User: A glutamate sits among hydrophobic residues on a helix of Cas2, a CRISPR-associated endoribonuclease from Natrialbaceae. How does this nanobody meet that site?

Target: MFVLITYDVPADRTRIYRKLLRKHLEHIQYSVFHGDITAGQLVTITQEIETRLEEDDSIYIFQADVSAAVECTVLGDAAEPGRRFT

Starting nanobody: QVQLQESGGGTVQPGGSLKLSCSAAPEYFSRITTIGWFRQAPGQEREFVAGIRTLTGTAYYADSVKGRFTISRDNAMNAVYLQMNSVKAEDTAVYYCAATGQLVIRKKPDPYDYWGQGTQVTVSS

Structure prediction before any mutation:
Amino acid sequence: MFVLITYDVPADRTRIYRKLLRKHLEHIQYSVFHGDITAGQLVTITQEIETRLEEDDSIYIFQADVSAAVECTVLGDAAEPGRRFT
Amino acid sequence: QVQLQESGGGTVQPGGSLKLSCSAAPEYFSRITTIGWFRQAPGQEREFVAGIRTLTGTAYYADSVKGRFTISRDNAMNAVYLQMNSVKAEDTAVYYCAATGQLVIRKKPDPYDYWGQGTQVTVSS
């Protein structure tokens, strides 16, 4: 399945989720990651997030059956995937 | 649209037990990420009771029901259950099943997009 994961967390906590998600997904920009994974990998990712979750953290997970169902259009001065810094 | 079916409501004595069920058609159940229960007594605002993530089985409870109510899932039956134990008069309400397809991992209450018709639970001697 294809997933896109984004997090909205306090600035001092972004490193926690960046390190977690980088193990499984490709970094697009800011706090946005995507990639093709299995259902078992999604369970693992979700459990790892829940273990580290704090009061002001929010993590959004978007799913599609295949990556071909999701189109990405880049406008403006966007960096290449995997090169965003936080 | 997701259609939710509640069942199991009725009358129960104080200190007794009751089990509520919430189900959806199989084609919708696979797209539901969180199912929860809310309740509303006459003249009161609707309040959160319990919720469960269908993917991980992680359960969440309102403080007023912790230790008395248990939410569980049965993915084979496309159903979520609310086991109500040690019920009190203040548990008397219409209980609503609610669901969302959004997967948001946070400590705040989840946004719920789909709602059942409600089932009455009455606690009386």
């Amino acid at each position: 399945m294809f997933v896109l994961i984004t997090y909205d967390v306090p600035a001092d906590r972004t490193r926690i989720y960046r390190k977690l998600l980088r193990k499984h997904l490709e970094h697009i920009q800011y706090s946005v990651f995507h990639g093709d994974i299995t259902a078992g990998q999604l369970v693992t990712i979700t459990q790892e997030i829940e273990t580290r979750l704090e009061e002001d953290d929010s993590i959004y997970i978007f799913q599609a059956d295949v990556s071909a169902a999701v189109e990405c259009t880049v406008l403006g001065d966007a960096a290449e995937p995997g090169r965003r810094f936080t | 649209q997701v259609q939710l079916q509640e069942s199991g409501g009725g009358t129960v004595q104080p200190g007794g037990s009751l089990k509520l069920s919430c189900s959806a058609a199989p084609e919708y159940f696979s797209r539901i990420t969180t199912i929860g229960w809310f309740r509303q007594a006459p003249g009161q605002e609707r309040e959160f009771v319990a919720g469960i993530r269908t993917l991980t089985g992680t359960a969440y409870y309102a403080d007023s029901v912790k230790g008395r109510f248990t939410i569980s899932r049965d993915n084979a039956m496309n159903a979520v259950y609310l086991q109500m134990n040690s019920v009190k008069a203040e548990d008397t309400a219409v209980y609503y099943c609610a669901a969302t397809g959004q997967l948001v991992i946070r400590k705040k209450p989840d946004p719920y997009d789909y709602w059942g018709q409600g089932t009455q639970v009455t606690v009386s001697s």

Expert: With each chain numbered sequentially, that glutamate is target E50. From the binder's CDR2, R53 forms a salt bridge with it and T58 a hydrogen bond. In CDR3, L103 and I105 pair backbone to backbone with target strand residues I61 and I59. All structures and outcomes here come from prediction and computed scoring, not from measured binding.

User: What does Y60H/V104W do?

Expert: The variant is expected to be a stronger binder and becomes the baseline. In CDR3, W104 lies against target Y60 as valine did, perhaps offering the ring more surface. Binder residue 60, in CDR2, gives up a faint touch on target E50. Neither swap can be credited alone.

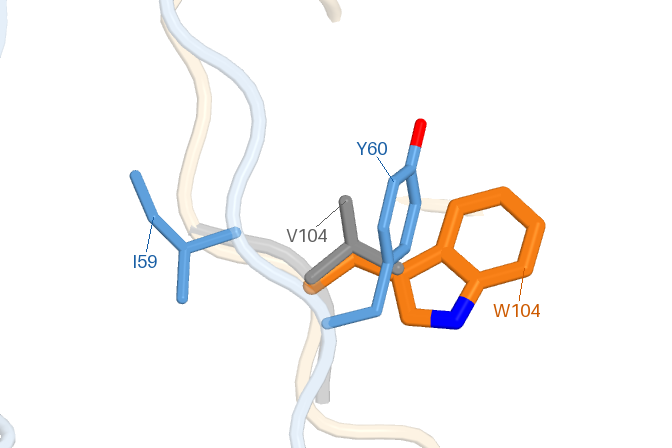
V104W beside target I59 and Y60, with the old side chain gray, the new one orange and target residues blue. The close-ups each come from a single predicted structure, whose polar contacts are dashed; the description keeps to bonds found in a majority of the models.

User: And H60Y/I105L?

Expert: It is far inferior by the score. Binder I105 nestles against target T46, I49 and L53, while H60 has no stable partner. The variant cannot be placed reliably on the target, so no new contacts explain the drop.

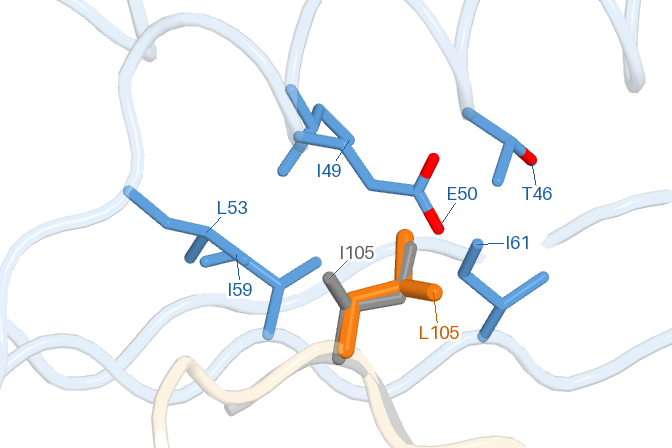
I105L among target T46, I49, E50, L53, I59 and I61.

User: What about A59T?

Expert: The score is essentially level, so alanine stays. Neither side chain at this CDR2 position holds a target contact. Elsewhere, binder L103 gains target L42, while binder L55 loses target V43.

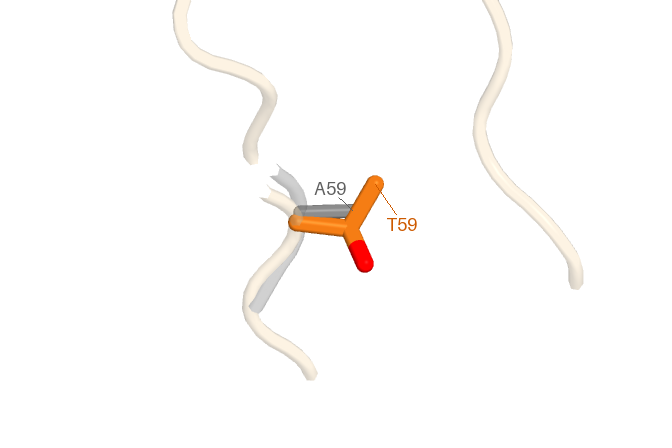
A59T, with no target residue near enough to draw.

User: How does H60Y/W104I/D110G fare?

Expert: It is superior by the score, and all three swaps carry forward. Binder I104 still rests on target Y60, so that contact needs no aromatic partner. The restored binder Y60 grazes target E50, and binder R53 now packs against that glutamate. Position 110 in CDR3 has no steady contact either way. The source of the gain is unclear.

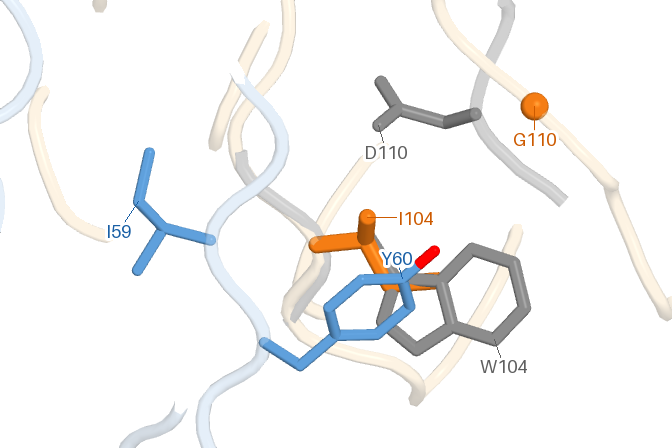
W104I and D110G, shown with target I59 and Y60.

User: What happens with L103F?

Expert: A stronger binder is expected, and this is the new baseline. Binder F103 keeps the backbone hydrogen bond and packing with target I61 and also reaches target T46. The larger ring probably fills the space between strand and helix more fully.

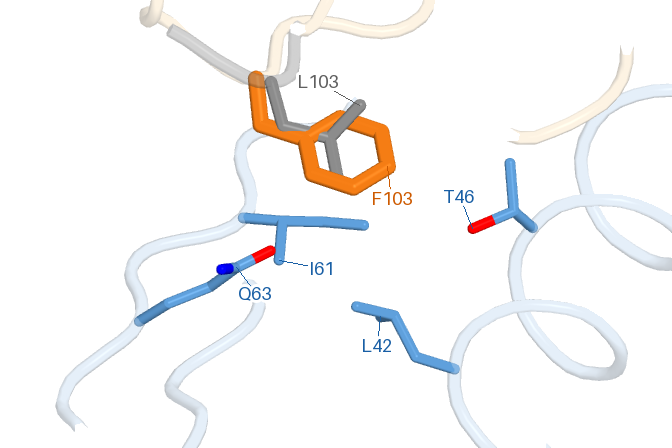
L103F near target L42, T46, I61 and Q63.

User: And T56A/I104S?

Expert: This is expected to be a much weaker binder. In the baseline, CDR2's T56 touches target T46, Q47 and E50 and hydrogen-bonds to E50, while I104 covers target Y60. Alanine lacks the hydroxyl and serine offers little nonpolar surface. Either could matter, but the variant has no dependable structure to check.

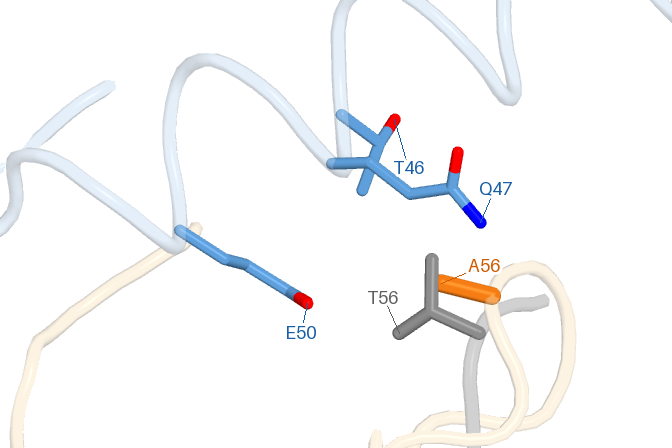
T56A beside target T46, Q47 and E50.

User: What comes of T34A/G101L/I105L?

Expert: By the score it is superior, and it takes over as the baseline. Binder L105 keeps isoleucine's contacts and adds packing against target I59 and I61. Positions 34 in CDR1 and 101 in CDR3 have no lasting contact before or after, though they could influence loop shape. I105L also appears in the far inferior H60Y/I105L, so the surrounding sequence seems to matter.

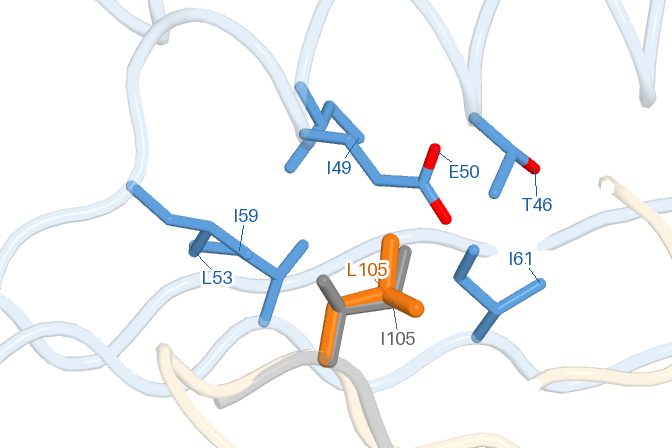
I105L with target T46, I49, E50, L53, I59 and I61.

User: How about I104V/L105I?

Expert: Predicted binding is about unchanged, and the baseline stands. Binder V104 still meets target Y60. I105 keeps its backbone bond but stops packing against target I59 and I61, and binder R106 lets go of target S58. Those contacts apparently count for little here.

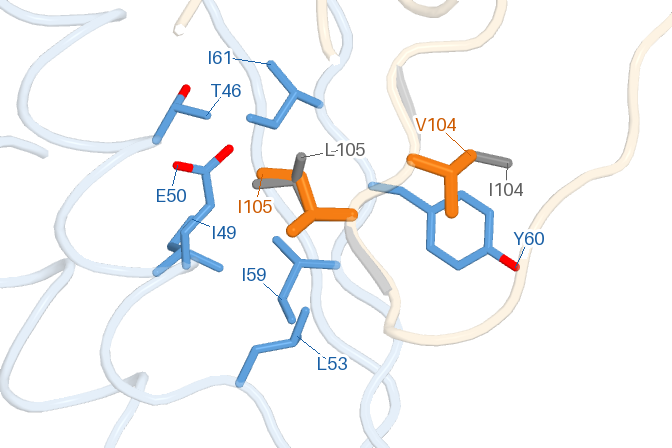
L105I and I104V with target T46, I49, E50, L53, I59, Y60 and I61.

User: What does R53F/I104P give?

Expert: A far weaker binder is expected, with no trustworthy placement on the target. Phenylalanine cannot replace binder R53's salt bridge to target E50. Proline, taking isoleucine's place against target Y60, may distort the backbone between the two strand-pairing residues. Both explanations are inferences, and they cannot be separated.

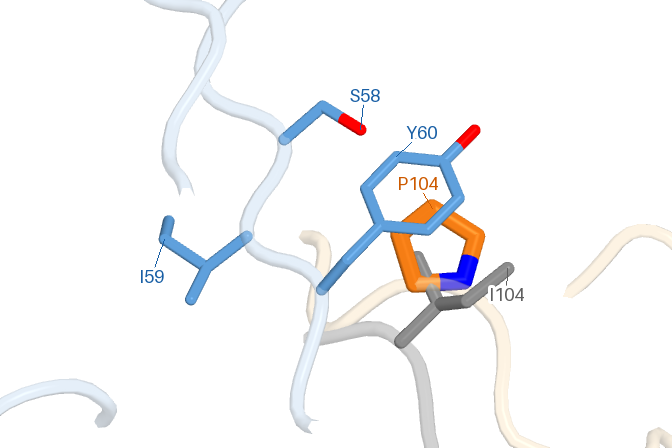
I104P near target S58, I59 and Y60.

User: And I104L/R106Y?

Expert: That variant is inferior by the score. Binder L104 stays on target Y60. Y106 lies against target S58 but lacks arginine's hydrogen bonds to S58 and Y60. Binder Q102 gains a bond to target Y60, while L105 loses packing on the strand. Similar losses cost little in I104V/L105I, so the contacts do not fully explain this.

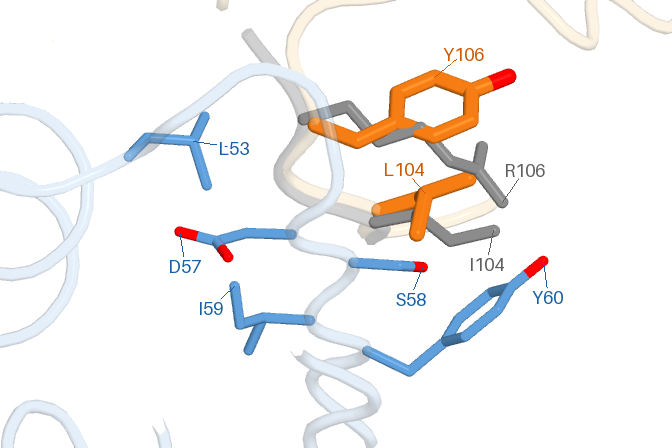
R106Y and I104L with target L53, D57, S58, I59 and Y60.

User: What about L55M/F103S/K107E?

Expert: It is expected to be a much weaker binder. M55 keeps leucine's contacts with target L42, V43 and T46. S103, however, loses the ring's packing and the backbone bond to target I61, and only brushes I59. E107 bonds to the backbone of target E55 but puts negative charge beside E54 and E55. The missing ring and charge repulsion are both plausible causes.

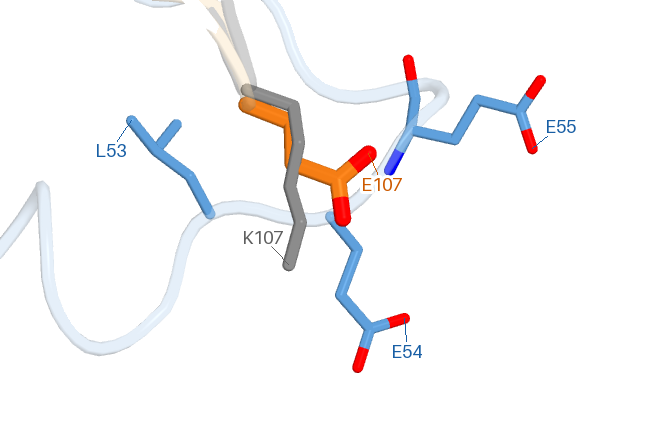
K107E beside target L53, E54 and E55.

User: How does L105G/R106Q/K107L do?

Expert: By the score it is far inferior, and its position on the target is uncertain. Glycine removes the binder side chain lodged between the target's helix and strand. The other swaps remove positive charges near target S58, E54 and E55. Together they probably leave CDR3 too little grip.

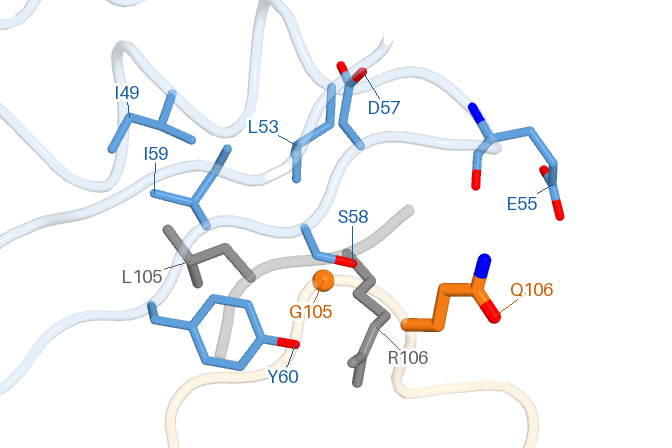
L105G and R106Q laid onto the earlier design's pose, with target I49, L53, E55, D57, S58, I59 and Y60.

User: And F103G/K107H?

Expert: The expectation is a far weaker binder. G103 retains the backbone bond to target I61 but no packing against L42, T46 or I61, whereas H107 still meets target E54 and E55. This suggests that backbone pairing needs side-chain support, although losing lysine's charge may contribute.

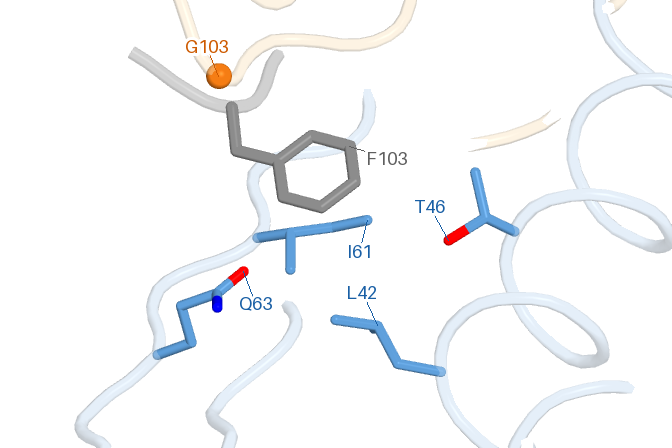
F103G near target L42, T46, I61 and Q63.

User: What happens with T56N/T58H/I104W?

Expert: It comes out far inferior by the score. Binder N56 only skims target T46 and E50, losing threonine's hydrogen bond. H58 still bonds to E50 but no longer packs against it, and W104 remains on target Y60. A looser CDR2 fit on the helix may be responsible, despite a new bond from binder Y60 to target E50.

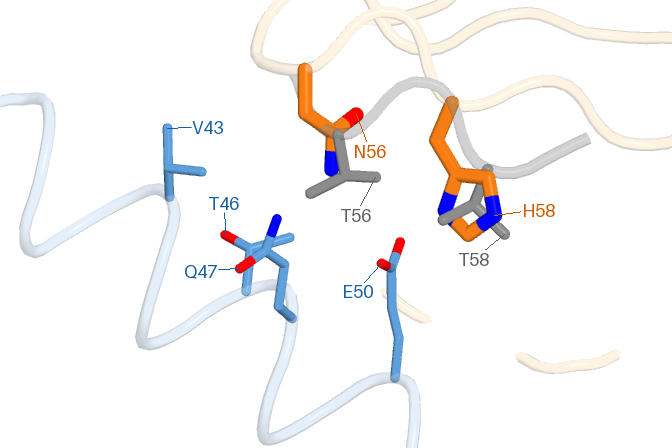
T56N and T58H beside target V43, T46, Q47 and E50.

User: What does L105I do alone?

Expert: It scores about the same, so leucine stays. Binder I105 holds target T46, I49 and L53 and the backbone bond to I59. Its packing on the strand disappears, as do binder R106's hydrogen bonds, at no clear cost. Leucine alone is therefore unlikely to explain the gain from T34A/G101L/I105L.

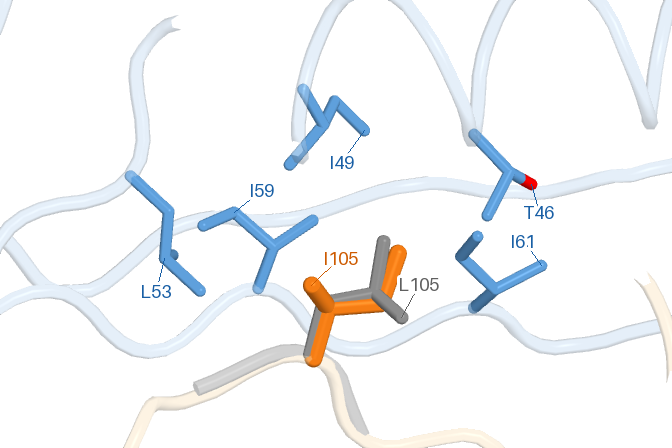
L105I among target T46, I49, L53, I59 and I61.

User: How about T56V/F103Y?

Expert: This variant is expected to be a much weaker binder. V56 packs along the target helix but loses E50, having no hydroxyl to offer. Y103 keeps target L42 and I61 but trades packing on T46 for a hydrogen bond. Removing a hydroxyl beside the glutamate, adding one in a largely nonpolar spot, or both may be costly.

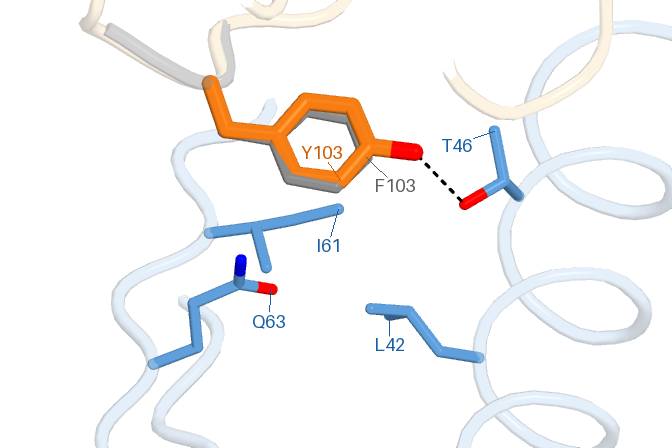
F103Y near target L42, T46, I61 and Q63.

User: And T56S/K107Y?

Expert: The result is inferior by the score. Binder S56 keeps the hydrogen bond to target E50 but loses threonine's packing on the helix. Y107 adds target L53 to its contacts with E54 and E55 but carries no positive charge. The missing methyl group or the missing charge could account for it.

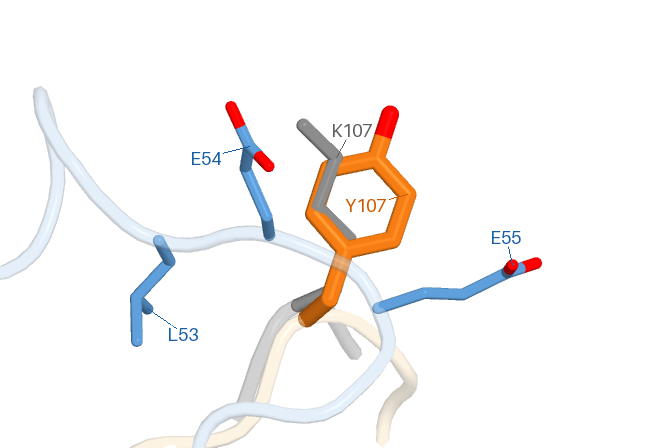
K107Y beside target L53, E54 and E55.

User: Which design is best overall?

Expert: The baseline carrying T34A/G101L/L103F/V104I/I105L/D110G is best. It is expected to be a far stronger binder than the start, and its interface is predicted with confidence.

Its sequence is: QVQLQESGGGTVQPGGSLKLSCSAAPEYFSRITAIGWFRQAPGQEREFVAGIRTLTGTAYYADSVKGRFTISRDNAMNAVYLQMNSVKAEDTAVYYCAATLQFILRKKPGPYDYWGQGTQVTVSS

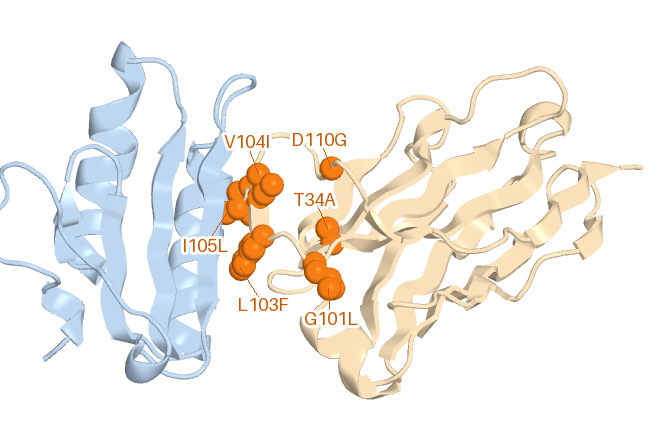
The final complex, with the target pale blue, the binder pale orange and side chains that differ from the start as orange spheres.

User: What does this target want from a binder?

Expert: The predictions favor a CDR3 that pairs with the target strand at I59 and I61 and sets hydrophobic side chains against the neighboring helix. Phenylalanine at binder position 103 is the one gain traced to a single swap. Leucine or isoleucine suits 105 in the final design, and isoleucine or valine at 104 covers target Y60.

Around target E50, they favor binder R53 for its salt bridge and T56 and T58 for hydrogen bonds combined with close packing. Binder L55 covers target L42, V43 and T46, R106 bonds to the target strand, and K107 sits by the target's acidic E54 and E55.

They disfavor small residues at binder positions 103 to 105, proline at 104, tyrosine at 103, and replacing R53, T56, R106 or K107. Those cautions all come from combined swaps, so each one's share remains uncertain.